User: The target is an ATP-cone domain-containing protein from Oceanirhabdus.

Target sequence: MKVLKRNGSVQDFSIDKVKTSIRNAAEDTHKPITDGDVEILSRGIERRLESLMREEITSNDIFENTLLVLMKYRFYNLAKEYREGAMDR

Starting antibody Fv, numbered sequentially along each chain: VH: QVQLLESGGKLVKPGGSLRLSCAASGFTFSDYYMIWIRQAPGKGLEWISYISFLGGIIIYADSLMGRFTISRDNAKNSLYLQMNSLRTEDTAVYYCARSIHGLFLDDDNPEYDAHWGQGTLVTVSS VL: DIVMTQSPLSLPVTPGEPASISCRSSQSLELYYGGYELEWYLQKPGQSPQLLIYLASNRASGVPDRFSGSGSGTDFTLKISRVEAEDAGVYYCMQDYEDPYTFGGGTKVEIK

Predicted structure:
Amino acid sequence: MKVLKRNGSVQDFSIDKVKTSIRNAAEDTHKPITDGDVEILSRGIERRLESLMREEITSNDIFENTLLVLMKYRFYNLAKEYREGAMDR
Amino acid sequence: QVQLLESGGKLVKPGGSLRLSCAASGFTFSDYYMIWIRQAPGKGLEWISYISFLGGIIIYADSLMGRFTISRDNAKNSLYLQMNSLRTEDTAVYYCARSIHGLFLDDDNPEYDAHWGQGTLVTVSS
Amino acid sequence: DIVMTQSPLSLPVTPGEPASISCRSSQSLELYYGGYELEWYLQKPGQSPQLLIYLASNRASGVPDRFSGSGSGTDFTLKISRVEAEDAGVYYCMQDYEDPYTFGGGTKVEIK
């Protein structure tokens, strides 16, 4: 699975970048997040992105699917911080 | 307080097109993903589609993906369903609903609620 | 797609007696933290559906205590401890665990 950048370049999807974004957002919450939590969330996000059945995805696809997974897994406070952090990126 | 009001349902000939609207009030529209559901006369409920908070995620029921288009306008608190190539089996009451999950929730005390509109009748008949 | 199978199709009930409705999913609906992405709706005659139960076992706001949900994995049950006339209608289970979301076929509760 590839990520289409704004400049037209294509690079491989990296779940590690998503995990990093989740951990960074978690620093701004009052709730601890474990490595196990990050692994489960990242598996859910990756599954959703694969279900799009597309060879190329965008940064917005990654953002919105990450946000949805956080919400469905009841990480509401983390979802709010993740949304705000994306505005800063 | 929370209100969802569908409109635009009418009689249309097969092969025609129709755009449904859903006006939302009494809540922060952009905090929810939105859902269309339909019910053919005398039949059960069928989920059609949902659209995420900003419109970046759109999912359709498999049989309808090519003919229907969901969209939202958060500035107008409105949800839309563009229906093309209508068939007689698309005859149904179409409901607008908001998700039970939302950005207003909090980890410590989540309170789930769901609201459906009253529906709008689409009739596809020659 | 996840197939949701409800039984019975029709359930005539004498007022004051208990009622039980079954919903079975074709795969597990279990969430990471426990709980199940399974909802119960009631559609009263001439009305739009209304939420009764979310996450398999939690009553929505304003839903009377006589309604309860239970189950795990793939097998879920809605119970009405003492049916009242206003409980007549069609009950639907729905999964929102995996896209596309799917409803059960419905159970019509009729008051005798």
């Amino acid at each position: 699975m590839k990520v289409l950048k704004r400049n037209g370049s294509v690079q491989d999807f990296s779940i590690d970048k998503v995990k990093t974004s989740i951990r960074n957002a978690a620093e701004d919450t009052h709730k601890p997040i474990t490595d196990g939590d990050v692994e489960i969330l990242s598996r859910g996000i990756e599954r959703r992105l694969e279900s799009l059945m597309r060879e190329e995805i965008t940064s917005n696809d990654i953002f919105e699917n990450t946000l949805l997974v956080l919400m469905k897994y009841r990480f509401y406070n983390l979802a709010k911080e993740y949304r705000e952090g994306a505005m800063d990126r | 307080q929370v209100q969802l009001l569908e409109s635009g349902g009418k009689l249309v000939k097969p092969g025609g097109s129709l755009r449904l609207s859903c006006a939302a009030s009494g809540f922060t529209f952009s905090d929810y993903y939105m859902i269309w559901i339909r019910q053919a006369p005398g039949k059960g409920l069928e989920w059609i589609s949902y659209i995420s908070f900003l419109g970046g995620i759109i999912i359709y029921a498999d049989s309808l993906m090519g003919r229907f288009t969901i969209s939202r306008d958060n500035a107008k608190n409105s949800l839309y369903l563009q229906m093309n190539s209508l068939r007689t089996e698309d005859t149904a009451v179409y409901y607008c609903a908001r998700s039970i999950h939302g950005l207003f929730l909090d980890d410590d005390n989540p309170e789930y609620d769901a609201h459906w509109g009253q529906g709008t009748l689409v009739t596809v008949s020659s | 797609d996840i197939v949701m199978t409800q039984s019975p199709l029709s359930l005539p009930v004498t007022p004051g007696e208990p009622a039980s409705i079954s919903c079975r999913s074709s795969q597990s609906l279990e969430l990471y933290y426990g709980g199940y992405e399974l909802e119960w709706y009631l559609q009263k005659p001439g009305q739009s559906p209304q939420l009764l139960i979310y996450l398999a076992s939690n009553r929505a706001s304003g839903v009377p205590d006589r309604f309860s949900g239970s189950g795990s994995g793939t097998d879920f049950t809605l119970k009405i401890s003492r049916v009242e006339a206003e409980d007549a209608g069609v009950y639907y289970c729905m999964q929102d665990y995996e896209d596309p979301y799917t409803f059960g076929g419905g159970t019509k509760v009729e008051i005798k």

All structures and outcomes here come from computational predictions of the interface, not from measurements.

What does heavy Phe53Asp/Leu105Arg/Asp106Arg do?

Advisor: In CDR-H2, Phe53 rests against target Leu67 and Met71. In CDR-H3, Leu105 grazes target Lys80, and Asp106 has no stable contact. The modelled interface deteriorates sharply, leaving no reliable pose. Charge on a hydrophobic patch may be costly, but the three effects cannot be separated.

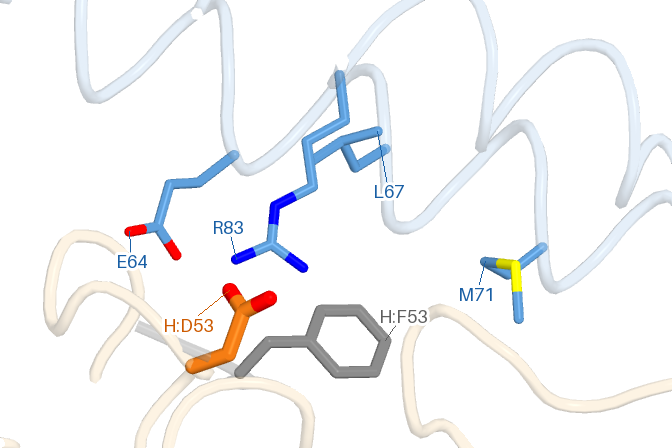
Heavy Phe53Asp near target Leu67 and Met71, with the old side chain gray, the new orange and the target blue. Dashes in these pictures mark polar contacts in a single prediction; the text follows the consensus of the predictions, so the two can differ.

User: What about light Leu31Trp?

Advisor: This CDR-L1 leucine brushes target Lys72 and Arg74. The candidate ranks about level with the start, which remains the reference. Tryptophan lies against both residues and target Tyr73, so bulk seems tolerated but unrewarded.

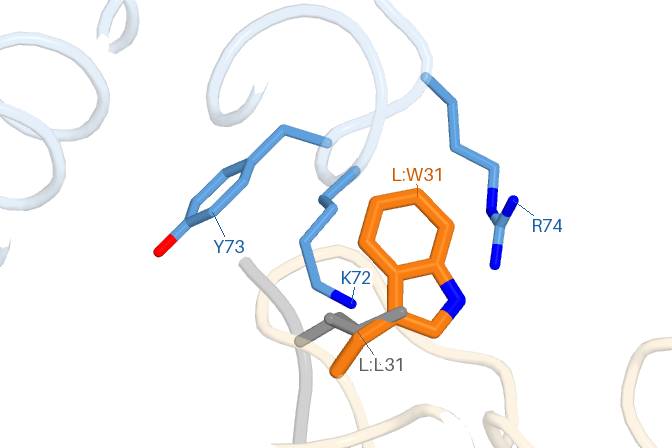
Light Leu31Trp with target Lys72, Tyr73 and Arg74.

User: And heavy His101Tyr?

Advisor: The histidine, in CDR-H3, hydrogen-bonds to target Tyr76. The substitution is predicted to be helpful and enters the reference. Tyrosine only skims target Lys72 and Tyr76, but heavy Asp107 gains a salt bridge to target Lys31, so the benefit may come from how the loop settles.

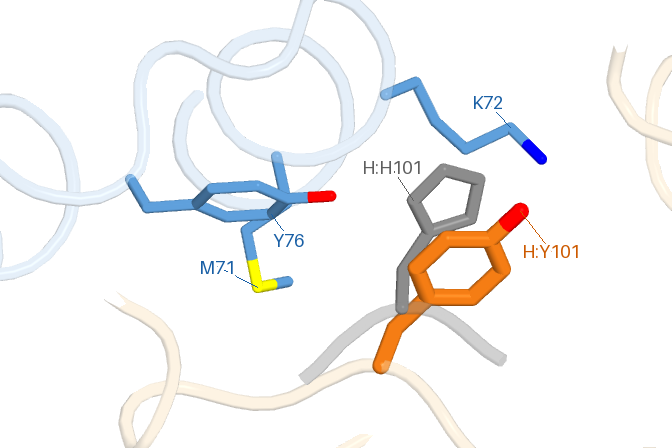
Heavy His101Tyr with target Met71, Lys72 and Tyr76.

User: How does heavy Asp106Asn fare?

Advisor: In the reference, this aspartate lightly touches target Tyr76 and Asn77. The candidate ranks far lower. Asparagine finds no lasting contact, the pose shifts, and heavy Tyr33 leaves target Leu68 and Met71. Such faint original contacts cannot explain this; perhaps the charge helps position CDR-H3.

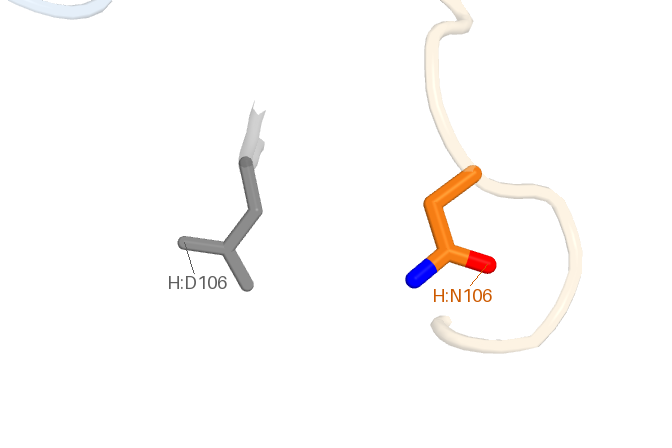
Heavy Asp106Asn, with the old binder laid onto the new pose and no target residue close enough to draw.

User: What happens with light Glu37His?

Advisor: This CDR-L1 glutamate forms a salt bridge with target Lys72. The modelled interface improves, making this the reference. Histidine lies against the lysine and hydrogen-bonds to its backbone, while heavy Tyr101 and light Leu31 also close in. Enclosing this lysine apparently counts for more than pairing its charge.

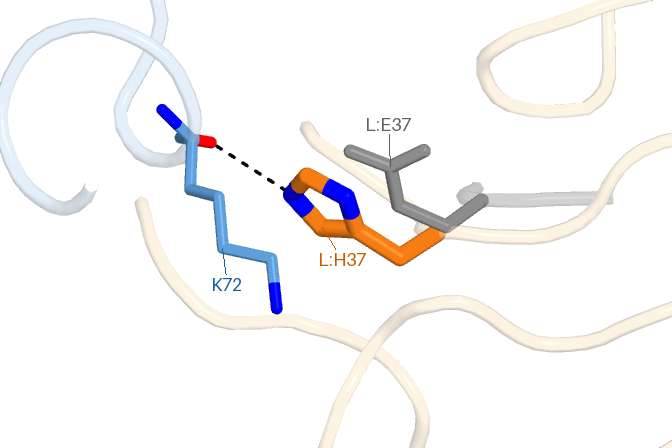
Light Glu37His with target Lys72.

User: What about heavy Leu54Ile/Gly56Ser/Leu105Ala?

Advisor: In CDR-H2, Leu54 contacts target Phe63 and Glu64, and both it and Gly56 bond to Glu64 through their backbones. Leu105 touches target Tyr76 and makes a backbone hydrogen bond to target Lys80. The set is expected to help, and all three are carried forward.

Ile54 and Ser56 reach target Asn60, serine adds a side-chain hydrogen bond to Glu64, and Ala105 keeps the leucine's contacts. A hydroxyl suits a carboxylate, though no substitution can be credited alone.

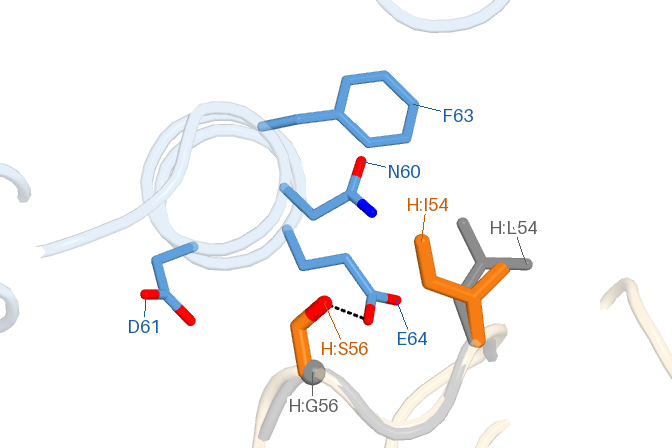
Heavy Leu54Ile/Gly56Ser with target Asn60, Asp61, Phe63 and Glu64.

User: And heavy Gly102Thr?

Advisor: This CDR-H3 glycine just reaches target Met71. The change is predicted to be harmless, but the reference stays. Threonine makes the same marginal contact, and hydrogen bonds gained and lost elsewhere may cancel.

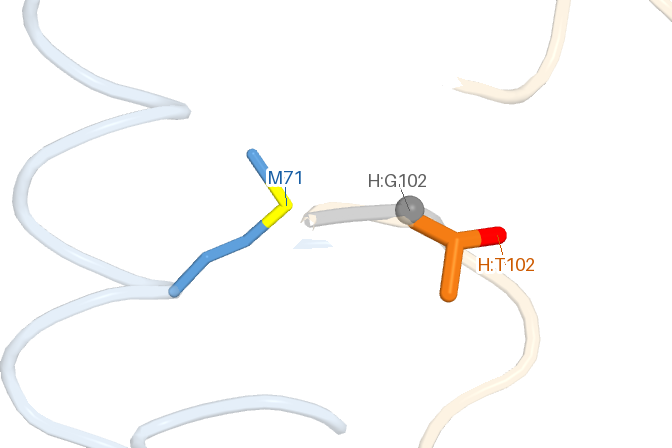
Heavy Gly102Thr with target Met71.

User: What does heavy Tyr101Asp do?

Advisor: The tyrosine now sits against target Met71 and Lys72. Replacing it is expected to hurt badly. Aspartate hydrogen-bonds to target Tyr76, as histidine does in the starting design, but abandons that packing, and light Tyr32 loses contacts. A large ring probably serves better here than that bond.

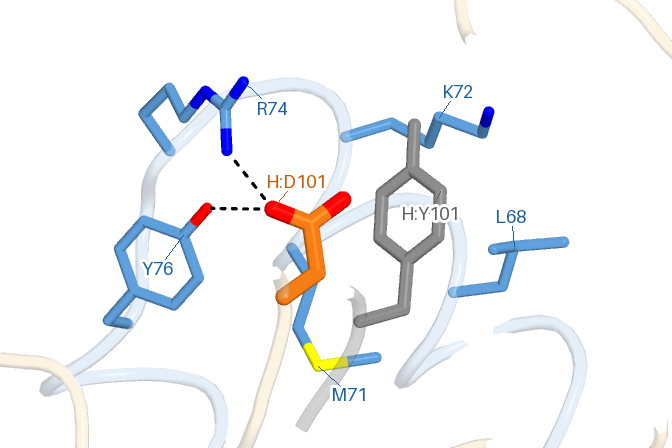
Heavy Tyr101Asp with target Met71, Lys72 and Tyr76.

User: How about heavy Tyr33Phe/Asp108Glu with light Gly35Ile?

Advisor: Heavy Tyr33, in CDR-H1, covers target Leu68 and Met71, and Asp108, in CDR-H3, pairs with target Lys31. Light Gly35, in CDR-L1, grazes target Arg74. The ranking hardly moves, so none is kept. Both heavy substitutions preserve their contacts. Isoleucine meets target Tyr73 and Arg74, perhaps offset by light Tyr32 and Tyr33 losing backbone bonds to Arg74.

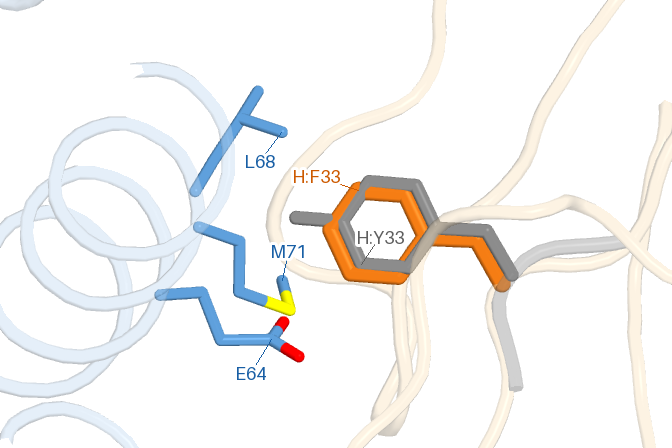
Heavy Tyr33Phe with target Glu64, Leu68 and Met71.

User: And heavy Tyr33Phe alone?

Advisor: Again the original ring lies on target Leu68 and Met71. The substitution is predicted to be harmless and is not adopted. Phenylalanine covers the same residues, suggesting the hydroxyl is dispensable.

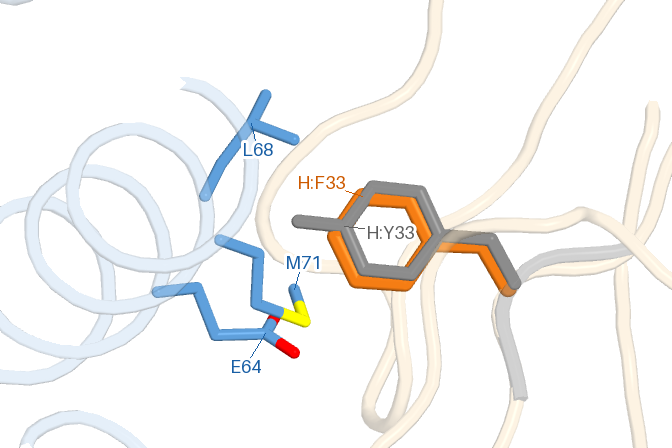
Heavy Tyr33Phe alone, with target Glu64, Leu68 and Met71.

User: What about heavy Asp31Asn/Asp106Ser/Asp108Glu?

Advisor: Asp31, in CDR-H1, forms a salt bridge with target Arg83, and Asp108 forms one with target Lys31. Asp106 brushes target Tyr76 and Asn77. The modelled interface deteriorates severely. Both bridges vanish, Ser106 and Glu108 settle on Tyr76, and heavy Tyr33 loses its hydrophobic contacts. Losing Asp106 is a plausible cause, given the asparagine result, but is not isolated here.

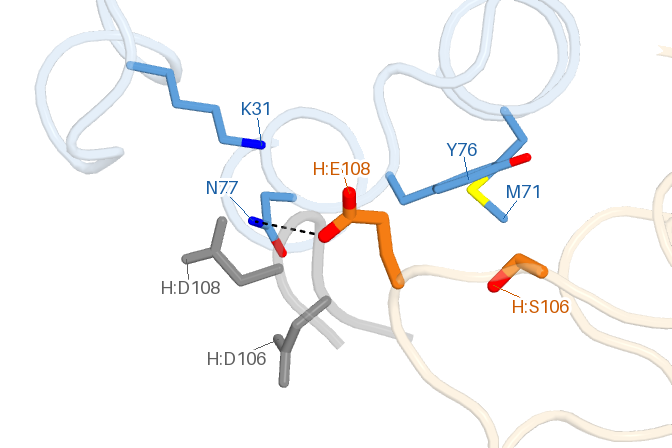
Heavy Asp106Ser/Asp108Glu with target Lys31, Tyr76 and Asn77, the old binder laid onto the new pose.

User: How does heavy Phe53Leu fare?

Advisor: The ring contacts target Leu67 and Met71, while its backbone bonds to target Glu64. The candidate ranks alongside the reference, which stands. Leucine keeps only the backbone bond, so the ring's packing seems less important than it looks.

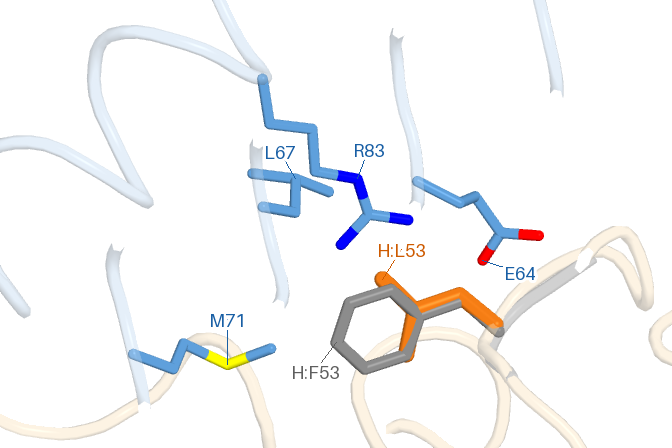
Heavy Phe53Leu with target Glu64, Leu67 and Met71.

User: And light Asp99Gln?

Advisor: This CDR-L3 aspartate makes a salt bridge with target Arg48. The substitution is predicted to be harmful. Neutral glutamine scarcely reaches the arginine, and heavy Ala105 loses its contacts too. The charge pair probably anchors this edge.

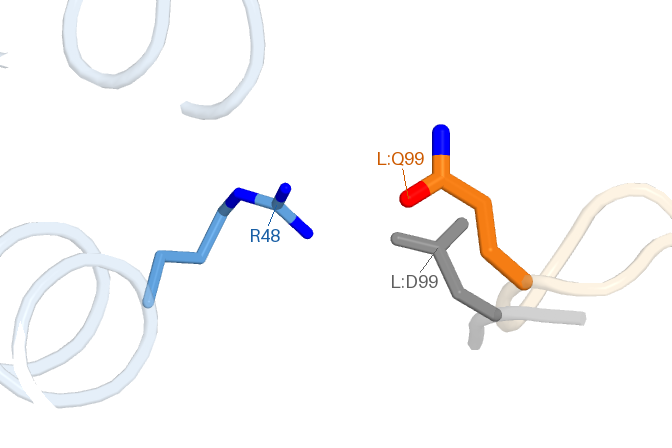
Light Asp99Gln with target Arg48.

User: What about heavy Ser56Pro/Tyr101Leu with light His37Ala?

Advisor: Heavy Ser56 touches target Asn60 and hydrogen-bonds to target Glu64. Heavy Tyr101 contacts target Met71 and Lys72, and light His37 holds that lysine. The candidate falls far below the reference. Proline, lacking a hydroxyl and a backbone NH, merely rests on Glu64. Leucine contacts target Tyr76 instead, and alanine has no consistent partner. Any of these losses could contribute.

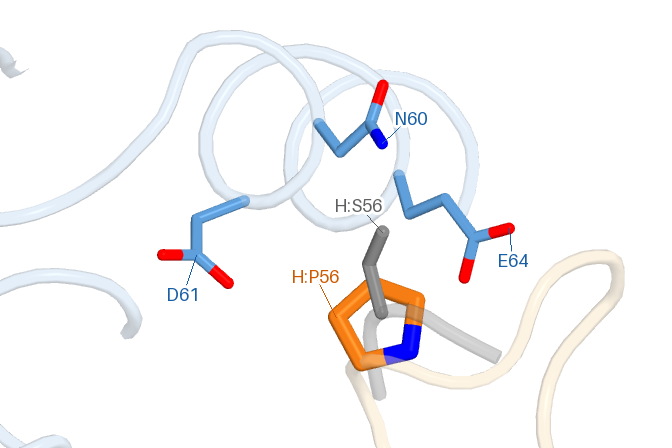
Heavy Ser56Pro with target Asn60, Asp61 and Glu64.

User: What does heavy Tyr112Pro do?

Advisor: This CDR-H3 tyrosine leans on target Tyr76 and hydrogen-bonds to it. The modelled interface is rated about the same, and the reference is retained. Proline makes no stable contact and heavy Asp108 loses its salt bridge, so the contacts do not explain this tolerance.

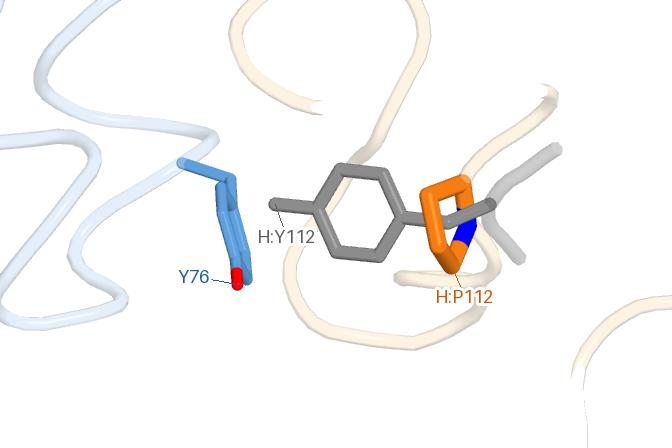
Heavy Tyr112Pro with target Tyr76.

User: And heavy Pro110Tyr?

Advisor: The proline, also in CDR-H3, sits against target Tyr76. This candidate ranks lower. Tyrosine keeps that contact, but light Tyr32 loses hydrogen bonds to target Asp37 and Arg74. Added bulk or lost rigidity may disturb the neighboring loops.

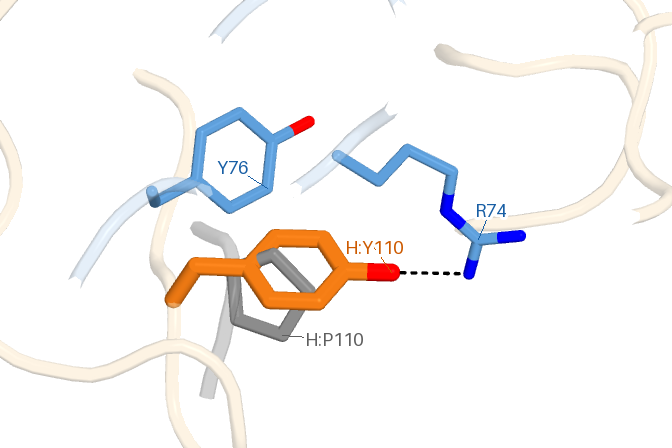
Heavy Pro110Tyr with target Arg74 and Tyr76.

User: Which design is best overall, and what does this target want?

Advisor: The best carries heavy Leu54Ile/Gly56Ser/His101Tyr/Leu105Ala and light Glu37His. It ranks far above the start, with a confidently predicted interface.

Its sequence: VH: QVQLLESGGKLVKPGGSLRLSCAASGFTFSDYYMIWIRQAPGKGLEWISYISFIGSIIIYADSLMGRFTISRDNAKNSLYLQMNSLRTEDTAVYYCARSIYGLFADDDNPEYDAHWGQGTLVTVSS VL: DIVMTQSPLSLPVTPGEPASISCRSSQSLELYYGGYHLEWYLQKPGQSPQLLIYLASNRASGVPDRFSGSGSGTDFTLKISRVEAEDAGVYYCMQDYEDPYTFGGGTKVEIK

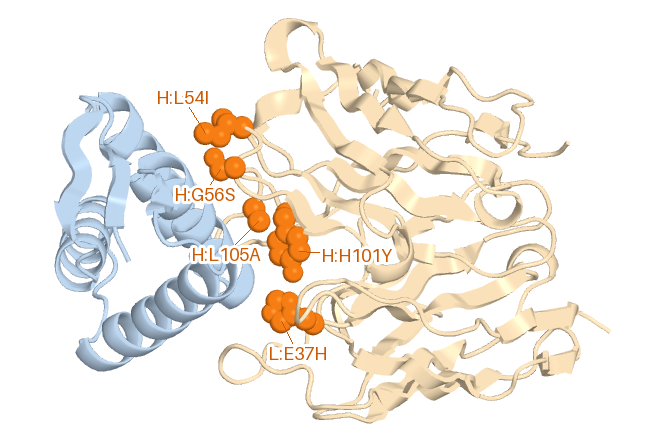
The whole final complex, target pale blue and binder pale orange, with side chains that differ from the start as orange spheres.

The predictions favor rings around target Met71 and Lys72: tyrosine at heavy 101 and histidine at light 37. They favor hydrogen-bond donors around target Glu64, supplied by the CDR-H2 backbone, heavy Ser52 and heavy Ser56, though Ser56 improves the design only as part of a set. Either tyrosine or phenylalanine at heavy 33 covers target Leu68 and Met71, and heavy 53 accepts phenylalanine or leucine.

Acidic residues meet the target's basic ones: light Asp99 with Arg48, heavy Asp31 with Arg83, and heavy Asp107 and Asp108 with Lys31. Of these, only light Asp99 is tested alone, and it appears worth keeping.

The predictions argue against replacing heavy Asp106 despite its sparse contacts, putting aspartate at heavy 101, or swapping heavy Pro110 for tyrosine. Extra bulk at light 31 or heavy 102 brings no expected gain.